Biochemist: The target is the FAS1 domain-containing protein from Flavihumibacter petaseus, possibly just one domain of it.

Target sequence: MLGAGSSLLTSLASNPNLSSFASLLQTPGLDKALGSALKGDFTMLAPTNSALSGLGQDALTNLTKSENIDQLAGMLKNQIVPGKLDASQLAAGGVKTAGGNNLNLGTAQLGEMIKGKNFNIIPVDQLLK

Starting minibinder: SKKEELEEELRKLKKEYGFQEVMQIKLRQNILRLFLELKENPDGDDAEEIEELYRKYLRQFRQMEKQLRKLKRKIRRLERRIRRLR

Predicted structure:
């Protein structure tokens, strides 16, 4: 799933504005910590490099440490929605993230969708809560 | 005000610099992992794909080094400009 050469990671790597997020997904142990969040069809609301830079250096440093893998997984579960959805379906409301929270796009702007076999990737200019 | 605008720009550049430093550390860790995988499993089924990703990450790492140097120069220039407005 999140190993080198996976279709999710190679699709993320196709957009240079998502390179920082792709790097975070390659953290060892993350697939175990995410559990079933990436099973079946899903939509990944992938934060852009600029969205991630908004976290600040201390928060980002903590998220990249292996001892904080559950914290990283929790953040990522807010970026994952079950099912292959497009931007209008996400905007219509009533969608829950893999973390169990209601998806709230707020003022976030969505980028061009990248389609995979069992996933959609939609770039987003903010981290979602 | 002009000074306030430049100070906000400086704050943004410093934040970007810190972000890039952390992400470069993460990329270095990912590069090391790929290198060790290739060394331990040179004939593995995915070895060719792993080597291609490894080379891509090396290029990305070198680009980040150049960008960090450029950001640092921009920050120093902007600090000098703001100091002249005092």
């Amino acid at each position: 799933m999140l190993g080198a050469g996976s279709s999710l990671l190679t699709s993320l790597a196709s957009n240079p504005n998502l390179s920082s997020f792709a790097s975070l997904l390659q953290t060892p142990g993350l697939d175990k910590a995410l559990g079933s969040a990436l099973k079946g069809d899903f939509t990944m609301l992938a934060p852009t490099n600029s969205a991630l830079s908004g976290l600040g250096q201390d928060a980002l440093t903590n998220l990249t440490k292996s001892e904080n893998i559950d914290q990283l997984a929790g953040m990522l579960k807010n970026q994952i929605v079950p099912g292959k959805l497009d931007a209008s379906q996400l905007a219509a409301g009533g969608v829950k993230t893999a973390g169990g929270n209601n998806l709230n796009l707020g003022t976030a702007q969505l980028g061009e969708m990248i389609k995979g076999k069992n996933f959609n990737i939609i770039p987003v200019d903010q981290l979602l809560k | 005000s002009k000074k306030e605008e430049l100070e906000e720009e400086l704050r943004k550049l410093k934040k970007e610099y810190g972000f890039q430093e952390v992400m470069q550390i993460k990329l270095r860790q990912n590069i090391l992992r790929l290198f060790l995988e290739l060394k331990e499993n040179p004939d593995g089924d995915d070895a060719e794909e792993i080597e291609e990703l490894y080379r891509k990450y090396l290029r990305q790492f070198r680009q980040m080094e150049k960008q960090l140097r450029k950001l640092k120069r921009k920050i120093r220039r902007l600090e000098r400009r703001i100091r002249r407005l005092r």

Structural biologist: Nothing here is measured in a lab; structures and outcomes alike are computed predictions.

Biochemist: What happens when the binder takes E16D, Q29N and N30D together?

Structural biologist: Predicted affinity falls, so the starting design remains the baseline. All three changes lie in the binder's first helix. Asn30 originally hydrogen-bonds to the backbone of target Ser23 and rests against Gln26, while Glu16 only grazes target Ser53 and Gln29 has no consistent partner. The variant cannot be placed reliably on the target. Aspartate lacks asparagine's side-chain hydrogen-bond donor, which makes N30D a suspect, but the effects cannot be separated.

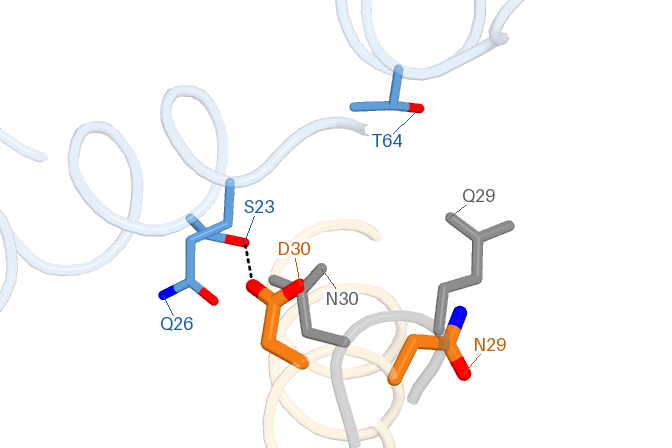
N30D and Q29N near target Ser23, Gln26 and Thr64, with old side chains in gray, new ones in orange and target residues in blue. Each close-up shows one of several predicted models, with close polar atoms joined by dashes; some don't hold up in repeat predictions, and the text doesn't count them.

Biochemist: What about E52K, in the second helix?

Structural biologist: The calculation favors it, and it becomes the baseline. Neither the glutamate nor the lysine keeps in contact with the target, although elsewhere binder Arg33 now meets target Met1. The charge reversal might act indirectly, but the contacts offer no clear explanation.

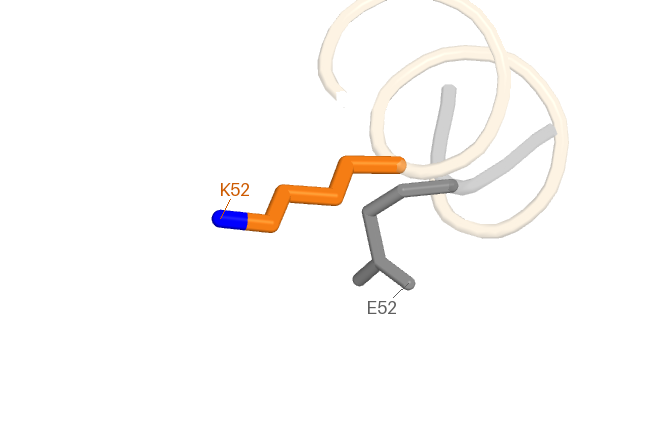
E52K, with no target residue close enough to be drawn.

Biochemist: How does the combination of K26F, E37L and E49R fare?

Structural biologist: It is expected to be a much weaker binder and is dropped. In the baseline, Lys26 hydrogen-bonds to target Thr27 and lies against Ser23 and Thr64. Glu49 touches target Gly5, and Glu37 has no regular contact. No dependable arrangement emerges for the variant. A phenylalanine side chain cannot hydrogen-bond to those hydroxyl groups, which may matter, though the other changes could contribute.

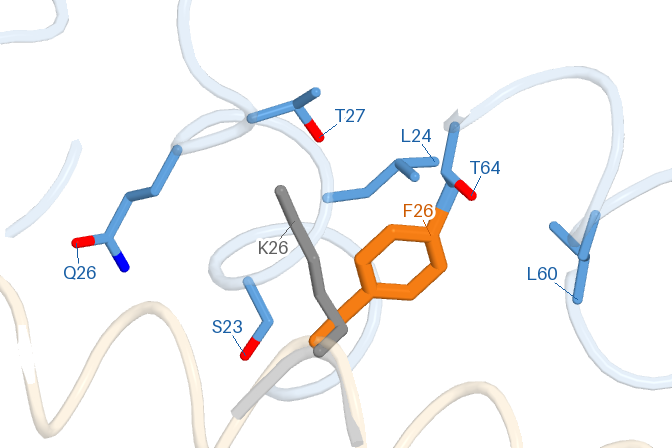
K26F beside target Ser23, Thr27, Leu60 and Thr64.

Biochemist: And F19T alone?

Structural biologist: That is expected to reduce affinity, so phenylalanine stays. From the first helix, its ring covers target Asn49, Leu52, Ser53 and Leu60. Threonine keeps Ser53 and Leu60 but trades the others for Gly56 and Gln57. The binder also moves: its Lys15 gains a hydrogen bond to the backbone of target Gly54, while Lys26 and Asn30 lose theirs to target Thr27 and Ser23. I infer that a small side chain fills this partly hydrophobic patch less well.

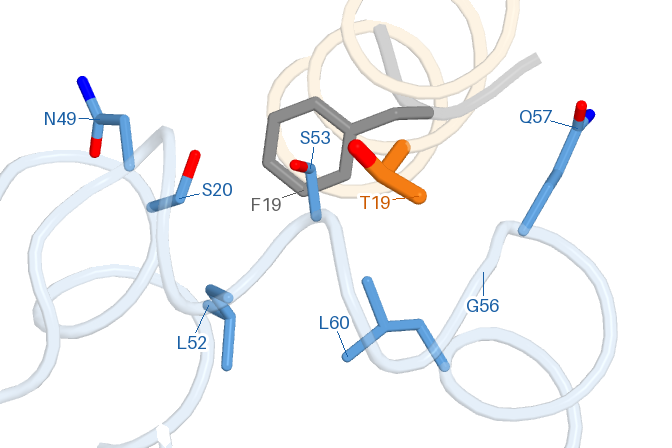
F19T among target Asn49, Leu52, Ser53, Gly56, Gln57 and Leu60.

Biochemist: What does Q60N do in the second helix?

Structural biologist: Predicted affinity rises, and the change joins E52K in the baseline. Glutamine only brushes target Ser19 and Ser23. Asparagine, one methylene shorter, hydrogen-bonds to the backbone of target Ala13 and sits against Pro16 and Ser19. The binder settles differently, with its Lys15 bonding to the backbone of target Gly54 and its Glu16 meeting Ser53, although Lys26 gives up its bond to target Thr27. The shorter amide seems to suit this backbone site, but the repositioning may also help.

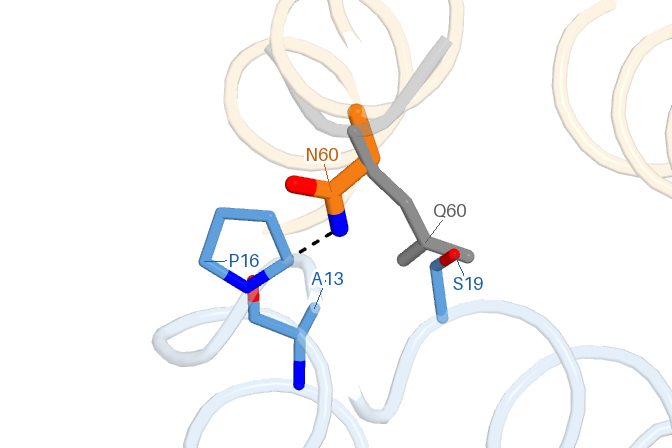
Q60N near target Ala13, Pro16 and Ser19, with the old binder superimposed on the new pose.

Biochemist: How does M23F compare with that baseline?

Structural biologist: The calculation strongly disfavors it, and Met23 is retained. That methionine, in the first helix, nestles against target Ser20 and Leu60. With phenylalanine, the model finds no convincing way to dock the binder. Both residues are hydrophobic, so shape is the likely issue: a flexible chain can bend into a space that a rigid ring cannot.

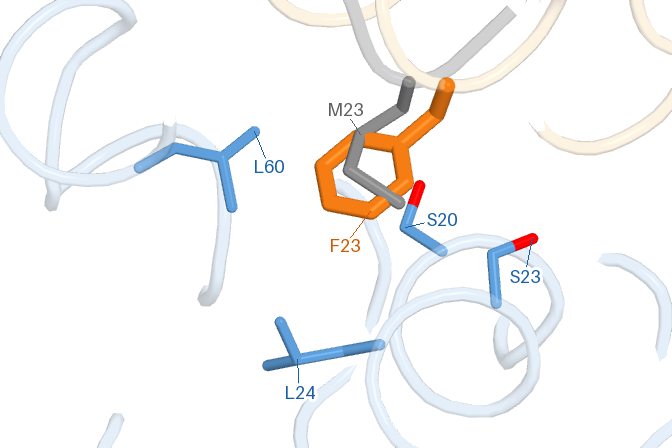
M23F beside target Ser20, Ser23, Leu24 and Leu60.

Biochemist: What is the result for F19N?

Structural biologist: Predicted affinity drops sharply, so it is not kept. Phe19 now lies across target Leu52, Ser53, Leu55, Gly56 and Leu60, whereas the asparagine variant has no reliable placement. As with threonine, a small polar group is probably a poor substitute for a broad nonpolar ring against these leucines.

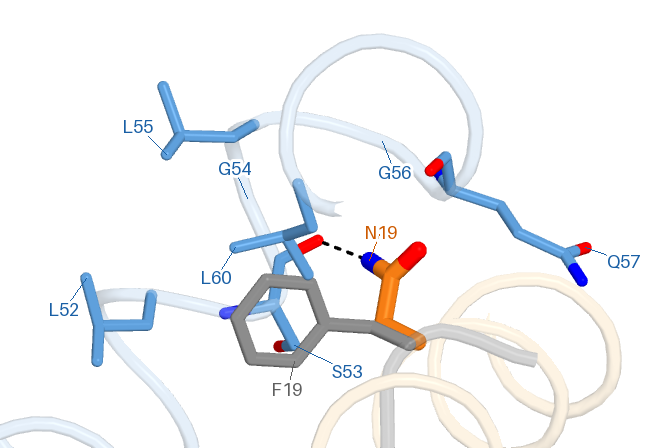
F19N facing target Leu52, Ser53, Leu55, Gly56 and Leu60.

Biochemist: And M64Q, in the second helix?

Structural biologist: Predicted affinity is essentially unchanged, and the baseline stands. Methionine skims target Ser19 and Ser20, and glutamine skims only Ser20. Binder Leu34 also loses touch with target Ala4. Position 64 appears peripheral enough to accept either side chain.

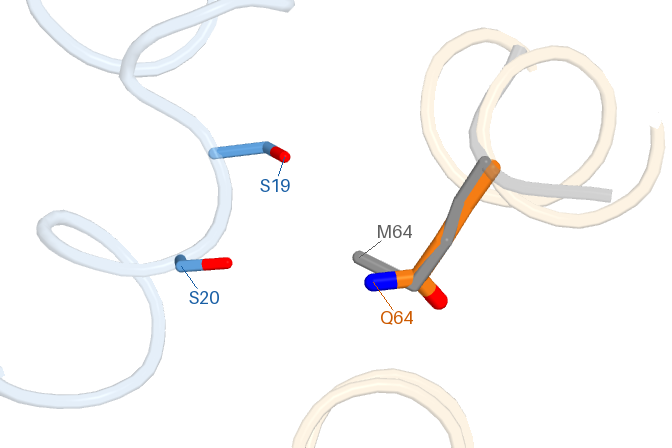
M64Q near target Ser19 and Ser20.

Biochemist: Suppose F19L, M23F and I50T come together?

Structural biologist: That variant is strongly disfavored by the calculation and set aside. It alters the ring on the target's leucine patch, the methionine beside target Ser20 and Leu60, and Ile50, which rests on target Ala4 from the second helix. Where it would sit is left uncertain. M23F alone already brings a large predicted loss, so we learn little about the other two changes.

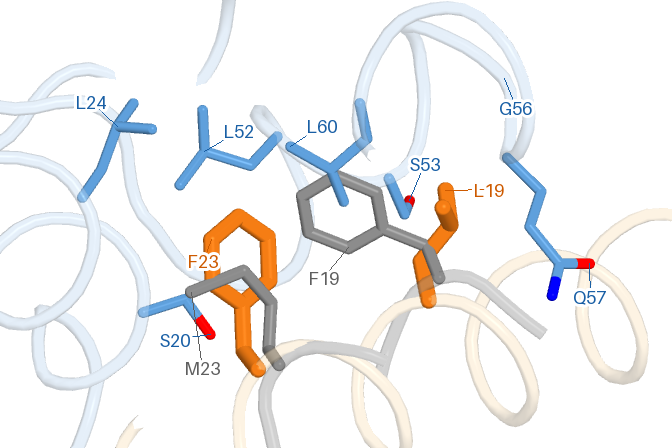
F19L and M23F near target Ser20, Leu24, Leu52, Ser53 and Leu60.

Biochemist: What about N30E by itself?

Structural biologist: It is expected to reduce affinity greatly, so Asn30 stays. Asparagine rests against target Gln26, but glutamate touches Pro28 instead, and the binder shifts. Some contacts form, including a hydrogen bond from the backbone of binder Met23 to target Ser23. However, binder Lys15 loses its hold on target Gly54 and Gly56, and binder Gln20 its bond to target Ser20. Extra length or negative charge may be unsettling the fit. The charge explanation would agree with the earlier variant containing N30D.

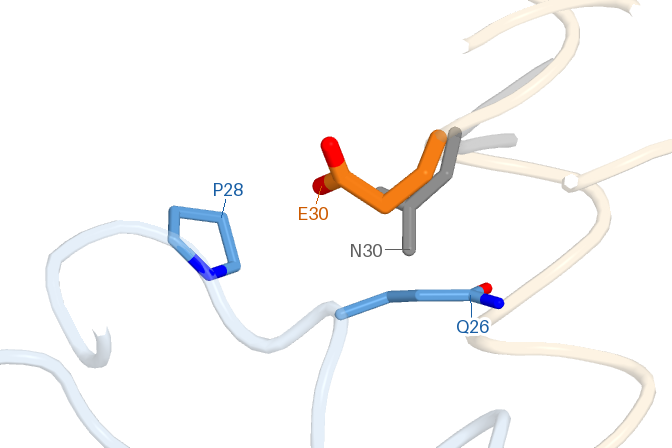
N30E near target Gln26 and Pro28, with the old binder superimposed on the new pose.

Biochemist: How does E49K come out?

Structural biologist: The calculation is about indifferent, and the baseline is unchanged. Glu49, in the second helix, touches target Gly5 and hydrogen-bonds to Thr10. Lysine keeps only the Gly5 contact, which suggests that neither the bond nor the negative charge contributes much.

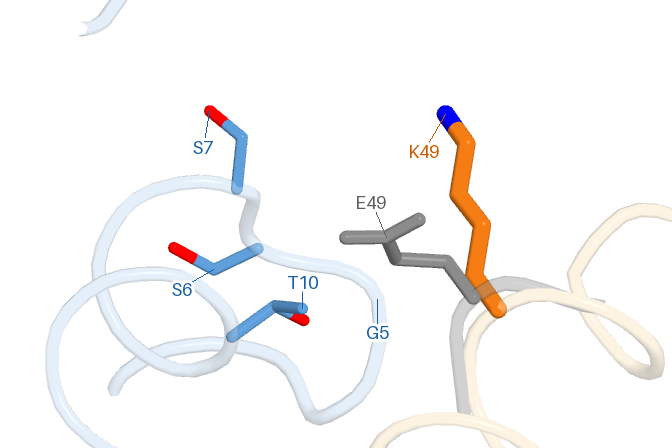
E49K beside target Gly5, Ser6, Ser7 and Thr10.

Biochemist: And Y57K, further along that helix?

Structural biologist: Expect a far weaker binder; the tyrosine is kept. Tyr57 lies against target Ala13 and Gln26 and also hydrogen-bonds to Gln26. With lysine, no trustworthy complex is predicted. Lysine can donate hydrogen bonds, but it lacks a flat ring and adds a charge, so the site probably suits tyrosine's pairing of broad surface and neutral polar tip.

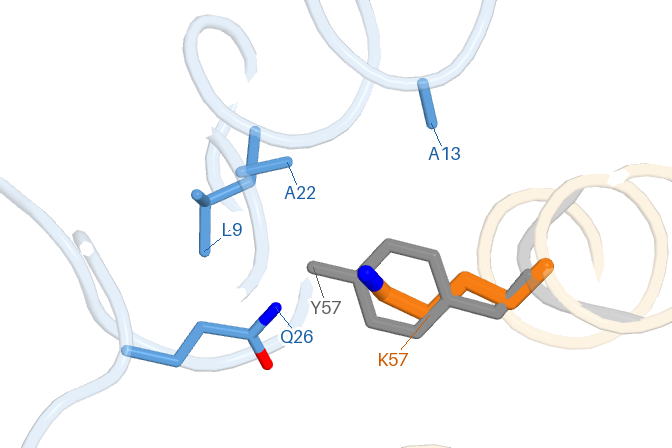
Y57K among target Leu9, Ala13, Ala22 and Gln26.

Biochemist: What do K15N, G18F and F19L do together in the first helix?

Structural biologist: Predicted affinity falls steeply, and none is carried forward. In the baseline, Lys15 bonds to the backbone of target Gly54 and touches Gly56, Gly18 just approaches target Gln57, and Phe19 covers the leucine patch. The variant finds no secure position. Shorter side chains at 15 and 19 could lose their reach, or a ring at 18 could crowd the target; these possibilities cannot be told apart.

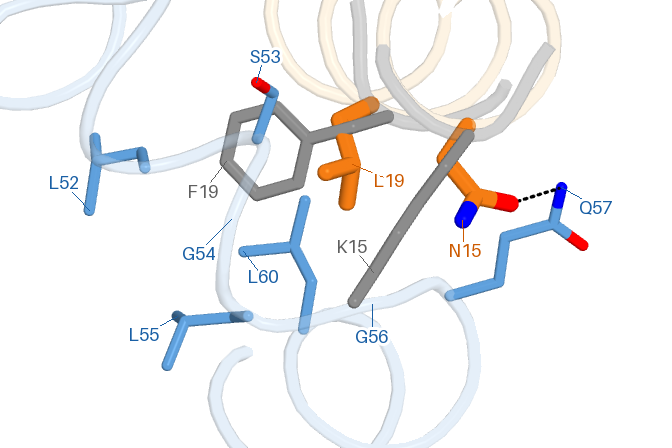
F19L and K15N near target Leu52, Gly54, Gly56, Gln57 and Leu60.

Biochemist: And F19Y with N30H and N60L?

Structural biologist: This is expected to bind much more weakly, so the baseline holds. The original residues meet the target's leucine patch, Gln26 and the Ala13 backbone, respectively, and the variant cannot be docked with confidence. Leucine cannot make Asn60's side-chain hydrogen bond, tyrosine brings a hydroxyl to a largely nonpolar site, and histidine is bulkier than asparagine. Any of these might be responsible.

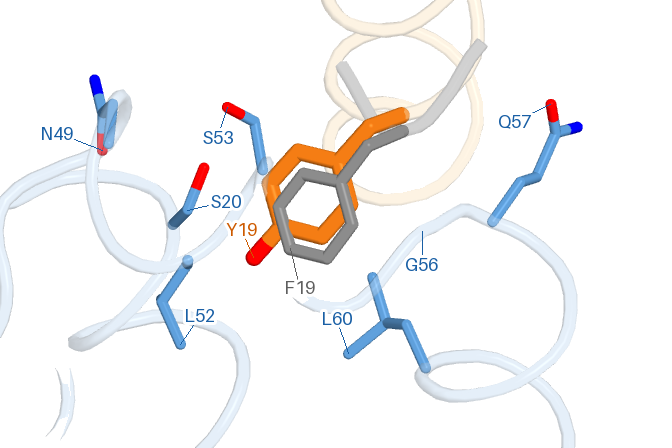
F19Y near target Ser20, Asn49, Leu52, Ser53 and Leu60.

Biochemist: What is the effect of E49D?

Structural biologist: Expected affinity stays about level, and Glu49 remains. Like lysine, aspartate keeps the contact with target Gly5 but loses the bond to Thr10. Binder Asp46 also parts from Gly5. This edge of the interface seems tolerant of differences in both length and charge.

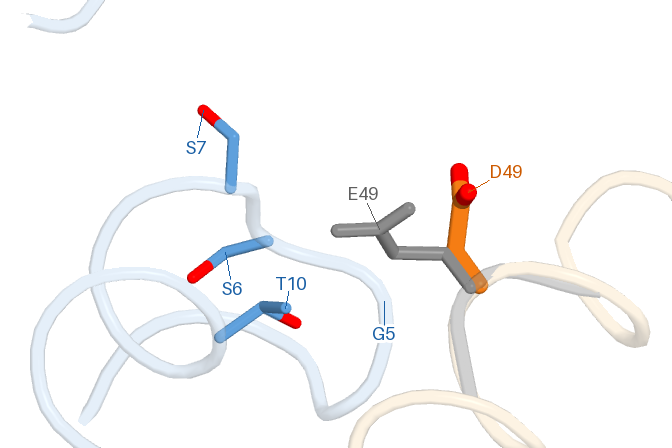
E49D beside target Gly5, Ser6, Ser7 and Thr10.

Biochemist: What happens with E16M, K26R and Q63F?

Structural biologist: Together they are expected to enhance affinity, and all three enter the baseline. Met16 touches target Ser53, as glutamate does. Lys26 lies against target Leu60 and bonds to Thr64, whereas Arg26 hydrogen-bonds to Thr27 and to both the backbone and side chain of Ser23. In the second helix, Phe63 keeps glutamine's contact with target Pro16 and adds Asn17. Meanwhile, binder Gln20 loses its bond to target Ser20, and Asn30 its packing against Gln26. Arginine offers several hydrogen-bond donors, and aromatic rings often sit well on proline, but no single change can be given the credit.

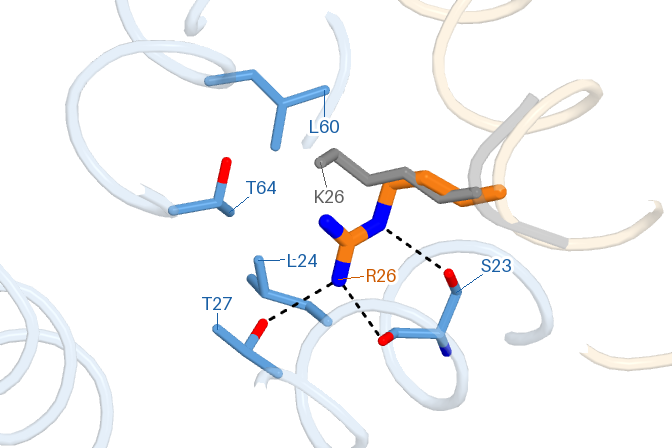
K26R near target Ser23, Leu24, Thr27, Leu60 and Thr64.

Biochemist: Which design is best overall?

Structural biologist: The one carrying E16M, K26R, E52K, Q60N and Q63F. It is expected to be a much stronger binder than the starting design, and its interface is predicted with confidence.

Final sequence: SKKEELEEELRKLKKMYGFQEVMQIRLRQNILRLFLELKENPDGDDAEEIEKLYRKYLRNFRFMEKQLRKLKRKIRRLERRIRRLR

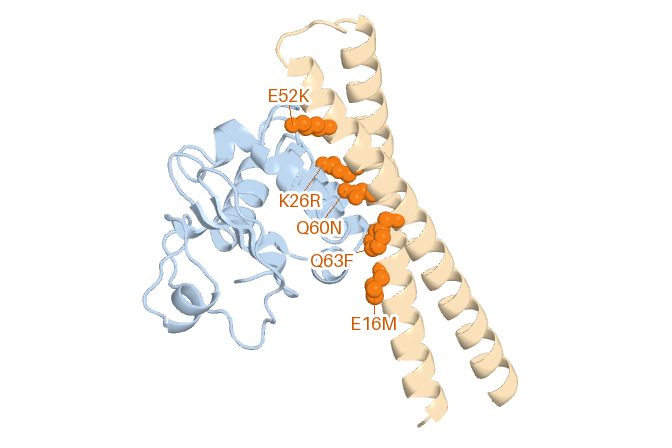
The whole final complex, with the target in pale blue, the binder in pale orange and side chains that differ from the start as orange spheres.

Biochemist: So what does this target want from a binder?

Structural biologist: In the first helix, the predictions favor a large nonpolar ring at 19 against target Leu52, Leu55 and Leu60, and a flexible methionine at 23 beside Ser20 and Leu60. Polar residues flank these: Lys15 reaches the target's Gly54 backbone, Arg26 bonds to Ser23 and Thr27, and the neutral Asn30 ends up hydrogen-bonded to Gln26.

In the second helix, they favor tyrosine at 57 against target Ala13 and Gln26, and a short amide at 60 for the Ala13 backbone. Lys52 is favored for unclear reasons, while Met16, Arg26 and Phe63 are supported only as a group. Positions 49 and 64 appear to allow some freedom. The calculations argue against small polar residues at 19, phenylalanine at 23, glutamate at 30 and lysine at 57.